Researcher: The target is a restriction endonuclease type IV Mrr domain-containing protein: MKEIVDFVQEKKLVFKSFRPIEIKSLGSRKKIDIYLAVDLKKYYACIIHIKKKSKILTKEALELMVLHEKLELLNDSKIKKKYIYIQAPLCSKAKALMQENKWMVWHQPILSN

The starting antibody Fv, numbered sequentially along each chain, is: VH: QVQLQESGPGLVKPSETLSLTCTVSGFFESVLDRHWVRQAPGKGLEWLGVIEGSGDTNYNTPFTSRLTISVDTSKNQFSLKLSSVTAADTAVYYCARGLLLSILHWGQGTLVTVSS VL: EIVLTQSPDFQSVTPKEKVTITCRASQSVRMFLHWYQQKPDQSPKLLIKHASDFYSGIPSRFSGSGSGTDFTLTINSLEAEDAATYYCQQYRGSRWTFGQGTKLEIK

Predicted complex (target, then binder):
């Protein structure tokens, strides 16, 4: 939780509330962190944080987009803002797919310069 | 690009079974939900039902006794069967694929006429 | 079953006019409502997701508003290519429903 909070503050995002969601309450066993937040304009935000070694492909991008919609059902409300912080290899088609669906994608590969 | 294409007989006799297949060209994603929607000539869109990525089905109330939606992953296809058809079942039939709450891809549609 | 009623059923419009289409639900769908555009002989196309969110690639002259039972699709400065039938669709219920459609024609 602290790592993602520090990151969103670094990106100058400010939330009135920010809380973790148990992934199993969304019917998923994925090893990711997912958060529900409310921004200063009173919009709900979904924040996903992924840190893993395996590459994110289009199938997984679609699964993550389904998790956002399951969170909308659980929260019984629209979750307009969609943010994802990816610390994993990322397929360019997967990134494009998420961006086409209005996800703000932050990709920080594991490799250093 | 993902494309969906409906295929099947354009003419079906009353009381018979309407059978359509949707073929997905390109990437077949098992995680997505698969829908059938129809549109009678000059009328609006009518949701028939869905087969979810899990295999679970949910059919619109008027069709629960007549409708079967199924998937053949080996052929990148999903299918519609509507039994005991009448002239009221004449429509353009669309296959569609989407997330839990939204449709991402629509087929081009195929007209099926129910007539003697 | 949640019934969606659109108004008007049909409207003949002049280019550059502002057009407003309404959708009323028989019970609350909160924000779980989409708008689709269907041009003649084409498949439906998603315009507005969740009452007011643009879908990718949709012209900015389209906007959506509303929540609960009353929803509005607005086209600011209509263009000739906007001649189409527009449908609202709810997805909060266990079974999806569409409105009956609103057909726009250009004068």
């Amino acid at each position: 939780m602290k790592e993602i909070v520090d990151f969103v503050q670094e990106k100058k995002l400010v939330f009135k509330s920010f809380r973790p969601i148990e992934i199993k309450s969304l019917g998923s066993r994925k090893k990711i962190d997912i958060y529900l937040a409310v921004d200063l304009k009173k919009y709900y935000a979904c924040i996903i944080h992924i840190k893993k070694k395996s590459k994110i492909l289009t199938k997984e991008a679609l699964e993550l987009m389904v998790l956002h919609e399951k969170l909308e059902l659980l929260n019984d409300s629209k979750i307009k803002k969609k943010y994802i912080y990816i610390q994993a290899p990322l397929c360019s088609k997967a990134k494009a797919l998420m961006q086409e669906n209005k996800w703000m994608v932050w990709h920080q590969p594991i490799l250093s310069n | 690009q993902v494309q969906l294409q409906e295929s099947g007989p354009g003419l079906v006799k009353p009381s018979e079974t309407l059978s359509l297949t949707c073929t997905v060209s390109g990437f077949f994603e098992s995680v997505l939900d698969r829908h059938w929607v129809r549109q009678a000539p000059g009328k609006g869109l009518e949701w028939l039902g869905v087969i979810e990525g899990s295999g679970d089905t949910n059919y619109n109330t008027p069709f629960t006794s007549r409708l079967t939606i199924s998937v053949d992953t080996s052929k990148n296809q999903f299918s519609l069967k509507l039994s005991s058809v009448t002239a009221a079942d004449t429509a353009v039939y669309y296959c569609a694929r989407g997330l839990l709450l939204s449709i991402l891809h629509w087929g081009q549609g195929t007209l099926v006429t129910v007539s003697s | 079953e949640i019934v969606l009623t659109q108004s008007p059923d049909f409207q003949s419009v002049t280019p550059k006019e502002k057009v407003t289409i309404t959708c009323r639900a028989s019970q609350s769908v909160r924000m779980f409502l989409h708008w689709y555009q269907q041009k003649p002989d084409q498949s439906p196309k998603l315009l507005i997701k969740h009452a007011s969110d643009f879908y990718s690639g949709i012209p900015s002259r389209f906007s959506g508003s509303g929540s609960g039972t009353d929803f509005t699709l607005t086209i600011n400065s209509l263009e000739a290519e906007d001649a189409a039938t527009y449908y609202c669709q709810q997805y909060r219920g266990s079974r999806w429903t569409f409105g009956q459609g609103t057909k726009l024609e250009i004068k």

Modeller: The structures and the effect of every substitution are inferred from computer predictions, not measured.

Researcher: What does VH L104I + VL D53T + VL F54L do?

Modeller: Predicted binding is weaker, so the starting design remains the parent, the best version so far. In it, VL D53 forms a salt bridge with target K78, while VH L104 and VL F54 make no lasting contact. The variant cannot be placed reliably on the target. Threonine's lack of charge is a plausible cause, but this step does not separate the substitutions.

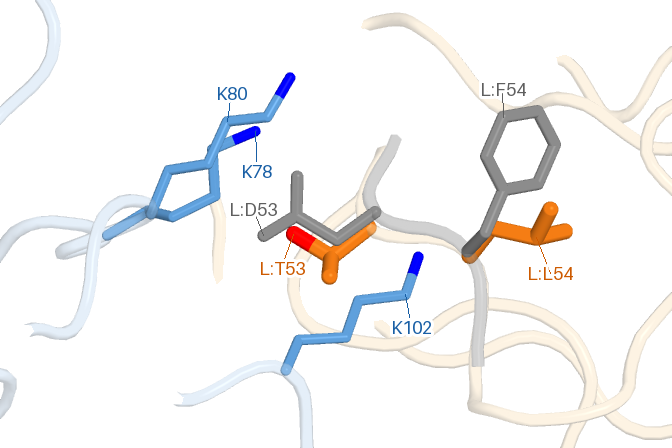
VL D53T + VL F54L overlaid on the parent's pose near target K78, K80 and K102, with old side chains gray, new ones orange and target residues blue. In every panel, a dashed line is a polar contact in that particular model; the text counts only contacts that most of the models share.

Researcher: What about VH S102N?

Modeller: It is predicted to diminish binding. This CDR-H3 serine only grazes target E69, and the asparagine variant has no dependable pose. There may be little room for a larger side chain, though such a faint contact explains little.

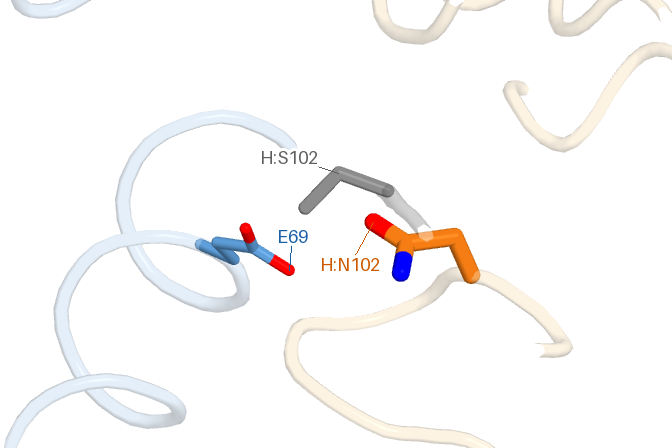
VH S102N beside target E69.

Researcher: And VL D53Q alone?

Modeller: The modelled interaction gets weaker. Glutamine can form hydrogen bonds, but it cannot replace the aspartate's salt bridge to target K78. Its new contacts are uncertain, but both neutral replacements so far are consistent with this CDR-L2 position favoring a negative charge.

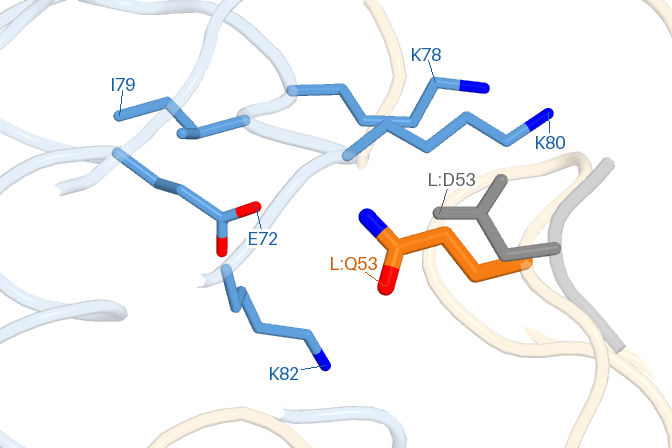
VL D53Q overlaid on the parent's pose, with target E72, K78, I79, K80 and K82.

Researcher: How does VH S102A + VL F54L + VL Y55E fare?

Modeller: It is predicted to bind more weakly. In the parent, VH S102 brushes target E69, VL Y55 brushes target N101, and VL F54 has no regular partner. With no trustworthy pose for the variant, these marginal contacts leave the loss unexplained.

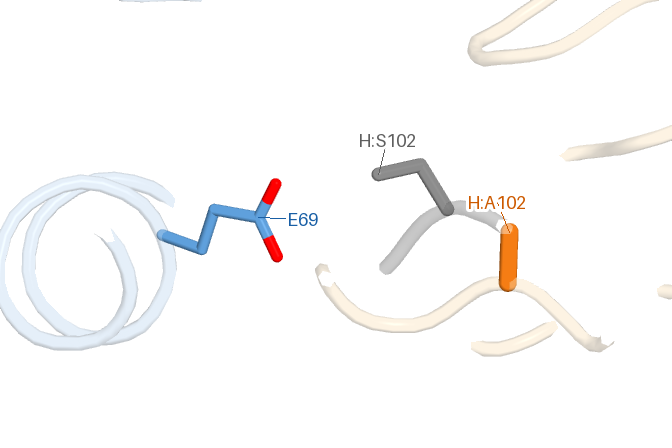
VH S102A beside target E69.

Researcher: What happens with VH L99Y + VL F32H + VL S56N?

Modeller: Predicted binding weakens. All three original residues rest against the target: VH L99 on M65 and E69, VL F32 on E72, D76 and S77, and VL S56 on E100. The variant's placement is unclear. Tyrosine might crowd the leucine's site, and histidine offers less nonpolar surface than phenylalanine, but no one change can be blamed.

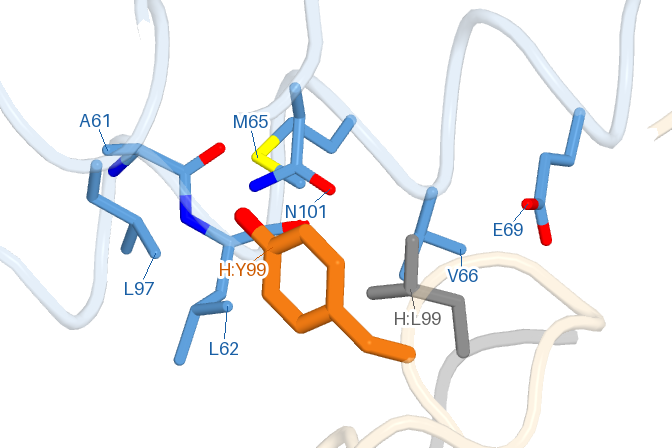
VH L99Y overlaid on the parent's pose, among target A61, L62, M65, V66, E69, L97 and N101.

Researcher: And VH V31N + VH L101I + VL F32L?

Modeller: That combination is predicted to diminish binding. In the parent, VH V31 lies against target L62 and E63, while VH L101 contacts target E69 and L73 and hydrogen-bonds to E69 through its backbone. No convincing pose emerges afterwards. Added polarity at VH 31, branching nearer the backbone at VH 101, or loss of the VL 32 ring could each spoil the fit.

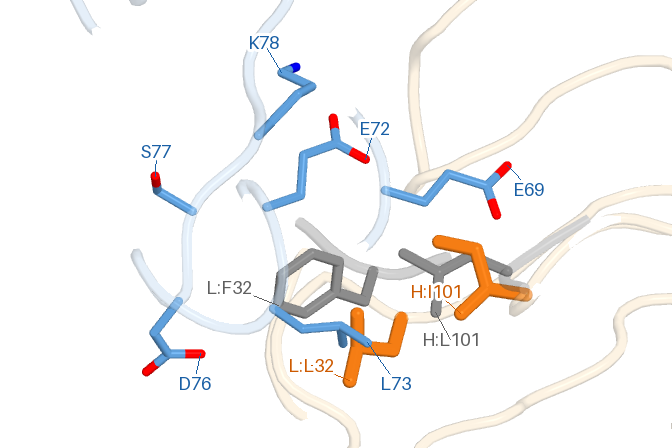
VH L101I + VL F32L with target E69, E72, L73, D76, S77 and K78.

Researcher: What does VH L101H do by itself?

Modeller: The modelled interaction gets weaker, and the starting design is still the parent. Histidine's contacts cannot be assigned with confidence. Its flat, polar ring probably suits the helical surface at target E69 and L73 less well than leucine does.

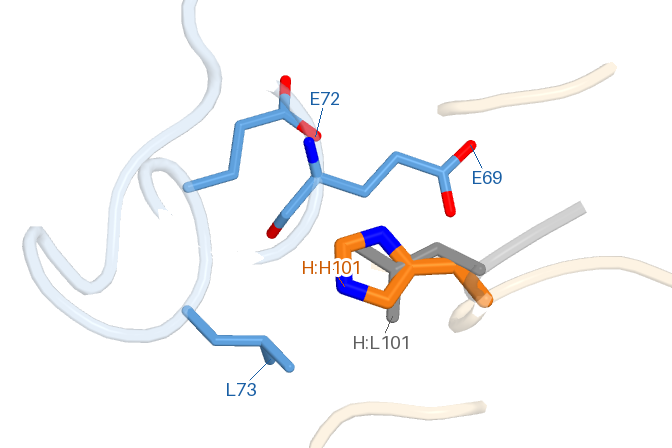
VH L101H with target E69, E72 and L73.

Researcher: What about VH L104E?

Modeller: It is predicted to bind far more tightly and becomes the parent. Neither leucine nor glutamate at this CDR-H3 position holds a steady contact with the target. Elsewhere, VH V31 gains contact with target K59, while VL K49 loses its salt bridge to target E69, VL H50 its hydrogen bond to target E72, and VL S56 its contact with target E100. These changes do not explain so large a gain; an indirect effect on loop shape is possible.

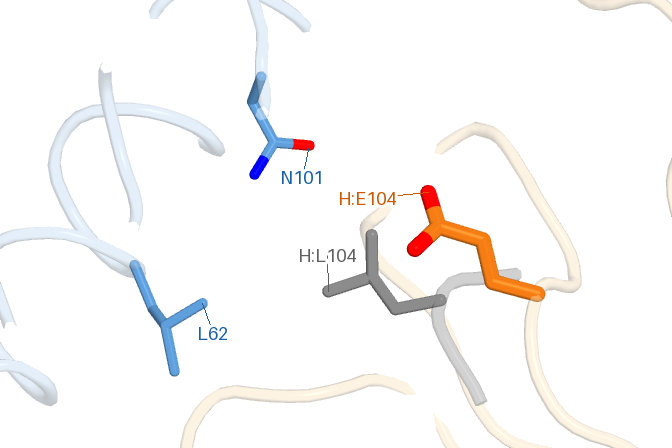
VH L104E with target L62 and N101.

Researcher: How does VL S52D fare on that parent?

Modeller: Predicted binding is stronger, and the substitution is carried forward. Serine's hydrogen bond to target K78 becomes a salt bridge, so better charge pairing is a likely reason. The VL K49 bridge to target E69 and the VL H50 bond to target E72 also return. Meanwhile, VH V31 loses target K59, and VH E104 now lies near the like charge of target E69.

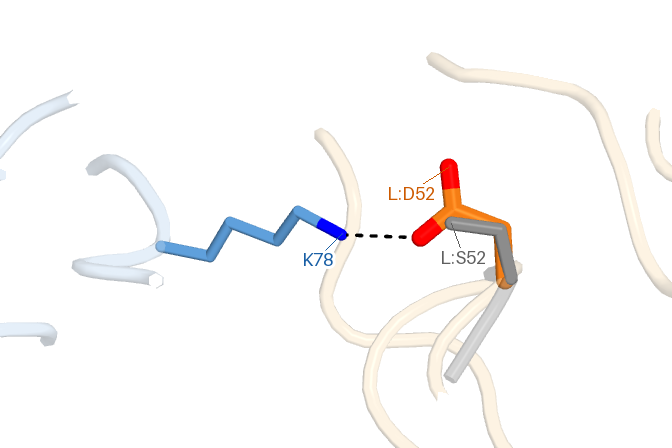
VL S52D beside target K78.

Researcher: And VH S102A + VL M31S + VL Y55E?

Modeller: Together they are predicted to boost binding, giving a new parent. VL S31 keeps methionine's contact with target K78 and adds a hydrogen bond to that lysine's backbone. VH 102 has no lasting contact before or after, and VL 55 loses its faint touch on target N101. VL F32 gains target L73, and VL D53 moves its salt bridge from target K78 to K102.

The new hydrogen bond may contribute, especially as the other two substitutions appeared in the fourth step, where predicted binding fell. However, that step included VL F54L and had a different parent, so it does not isolate VL M31S.

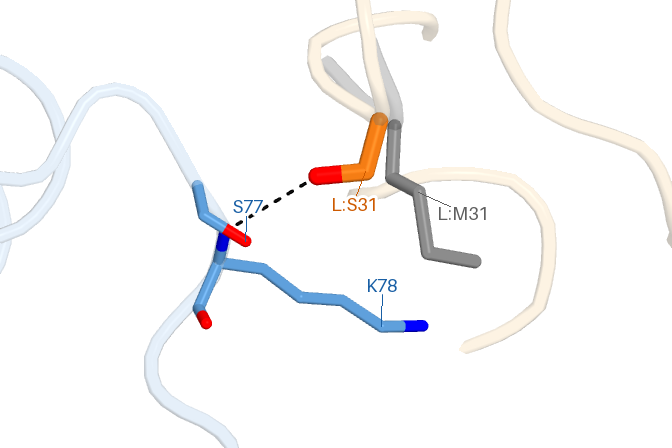
VL M31S with target S77 and K78.

Researcher: What follows from VH E29Q + VL R30Y + VL S31Q?

Modeller: The modelled interaction gets far weaker. In the parent, VH E29 rests on target K59 and L62, while VL R30 and VL S31 hydrogen-bond to the target backbone at D76 and K78, respectively. The variant has no reliable pose. Such bonds depend on side-chain reach and direction, which both VL changes could upset, although VH E29Q may also matter.

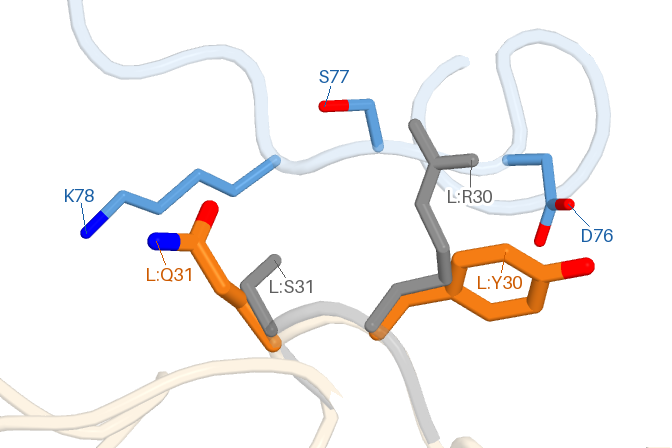
VL R30Y + VL S31Q overlaid on the parent's pose, with target D76, S77 and K78.

Researcher: What about VH V31H?

Modeller: Predicted binding is much weaker. Valine sits against target E63 and V66; histidine contacts target K59 and E63 and hydrogen-bonds to E63. VL R30 gains packing against target D76, but VL S31 loses its bond to the target K78 backbone. The added contacts apparently cannot offset losing that bond and the nonpolar fit against target V66.

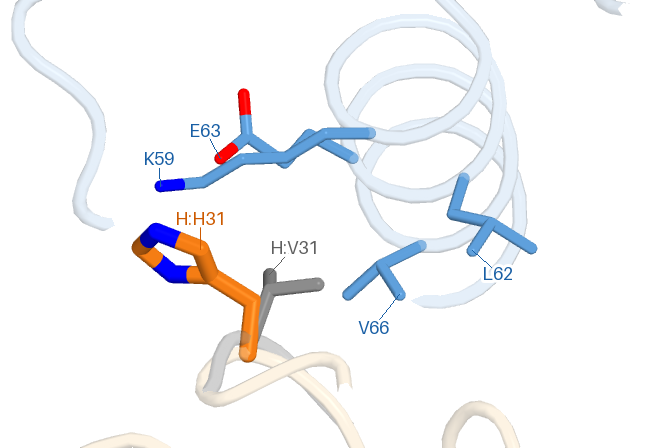
VH V31H with target K59, L62, E63 and V66.

Researcher: And VL R30K + VL Y91T + VL G93S?

Modeller: Predicted binding is about the same, so the parent stays. At VL 30, lysine trades arginine's hydrogen bond to the target D76 backbone for packing and a salt bridge with that residue. VL 91 still skims target L73, while VL 93 no longer does. VL D53 switches back from target K102 to K78, and VL S31 loses its packing against K78. Gains and losses may simply cancel.

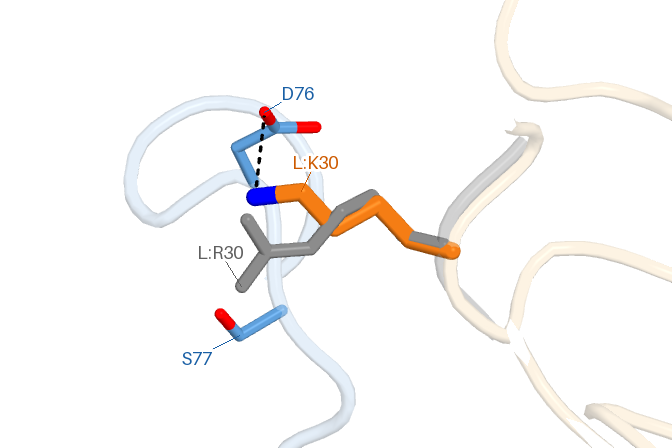
VL R30K with target D76 and S77.

Researcher: What does VL F32Y do?

Modeller: It is predicted to diminish binding sharply. Phenylalanine nestles among target E72, L73, D76 and S77, where a helix gives way to a loop. The tyrosine variant cannot be positioned with confidence. It adds only a hydroxyl, which suggests the site lacks either room or a suitable partner for that group.

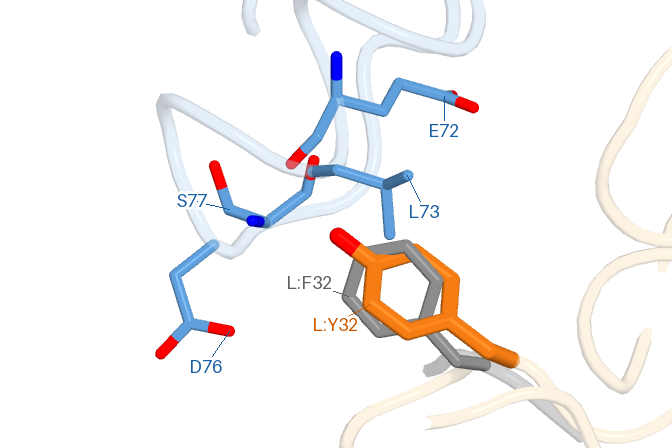
VL F32Y with target E72, L73, D76 and S77.

Researcher: How does VH L101N fare?

Modeller: It is predicted to bind far more weakly. Asparagine keeps the backbone hydrogen bond to target E69, adds a bond to E69's own backbone, and still touches target E69 and L73, but no longer E72. VH L99 also loses target M65 and V66, and VL S31 loses its bond to target K78. Taken with the histidine result, this suggests that leucine's nonpolar shape matters more here than extra hydrogen bonding.

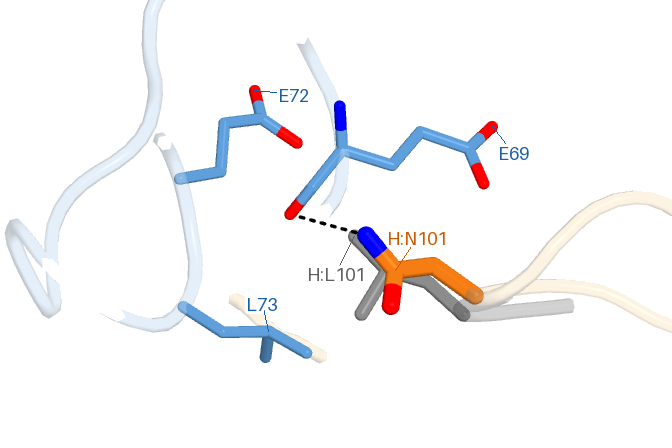
VH L101N with target E69, E72 and L73.

Researcher: Which design is best overall?

Modeller: The one carrying VH S102A + VH L104E + VL M31S + VL S52D + VL Y55E. It has a confidently modelled interface and is predicted to bind far more tightly than the start.

Its sequence is: VH: QVQLQESGPGLVKPSETLSLTCTVSGFFESVLDRHWVRQAPGKGLEWLGVIEGSGDTNYNTPFTSRLTISVDTSKNQFSLKLSSVTAADTAVYYCARGLLLAIEHWGQGTLVTVSS VL: EIVLTQSPDFQSVTPKEKVTITCRASQSVRSFLHWYQQKPDQSPKLLIKHADDFESGIPSRFSGSGSGTDFTLTINSLEAEDAATYYCQQYRGSRWTFGQGTKLEIK

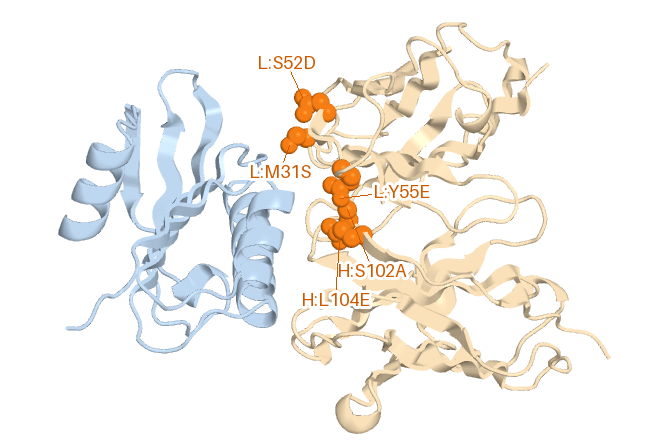
The whole final complex, with the target pale blue, the binder pale orange and side chains that differ from the start as orange spheres.

Researcher: What does this target want from a binder?

Modeller: The predictions favor nonpolar side chains along the target's helical surface from L62 to L73: VH F27, V31, L99, L100 and L101, with VL F32 at its end. Target E69 is held by the backbones of VH L100 and L101 and a salt bridge from VL K49, while VL H50 hydrogen-bonds to target E72.

At the target's loops, they favor polar and charged partners. These are VL R30 and R92 for target D76, the small VL S31 and acidic VL D52 for target K78, and acidic VL D53 for target K102. Glutamate is also favored at VH 104, for reasons the contacts do not reveal.

The predictions argue against polar replacements at VH 31 and 101, asparagine at VH 102, removing the charge at VL 53, and adding a hydroxyl to VL F32.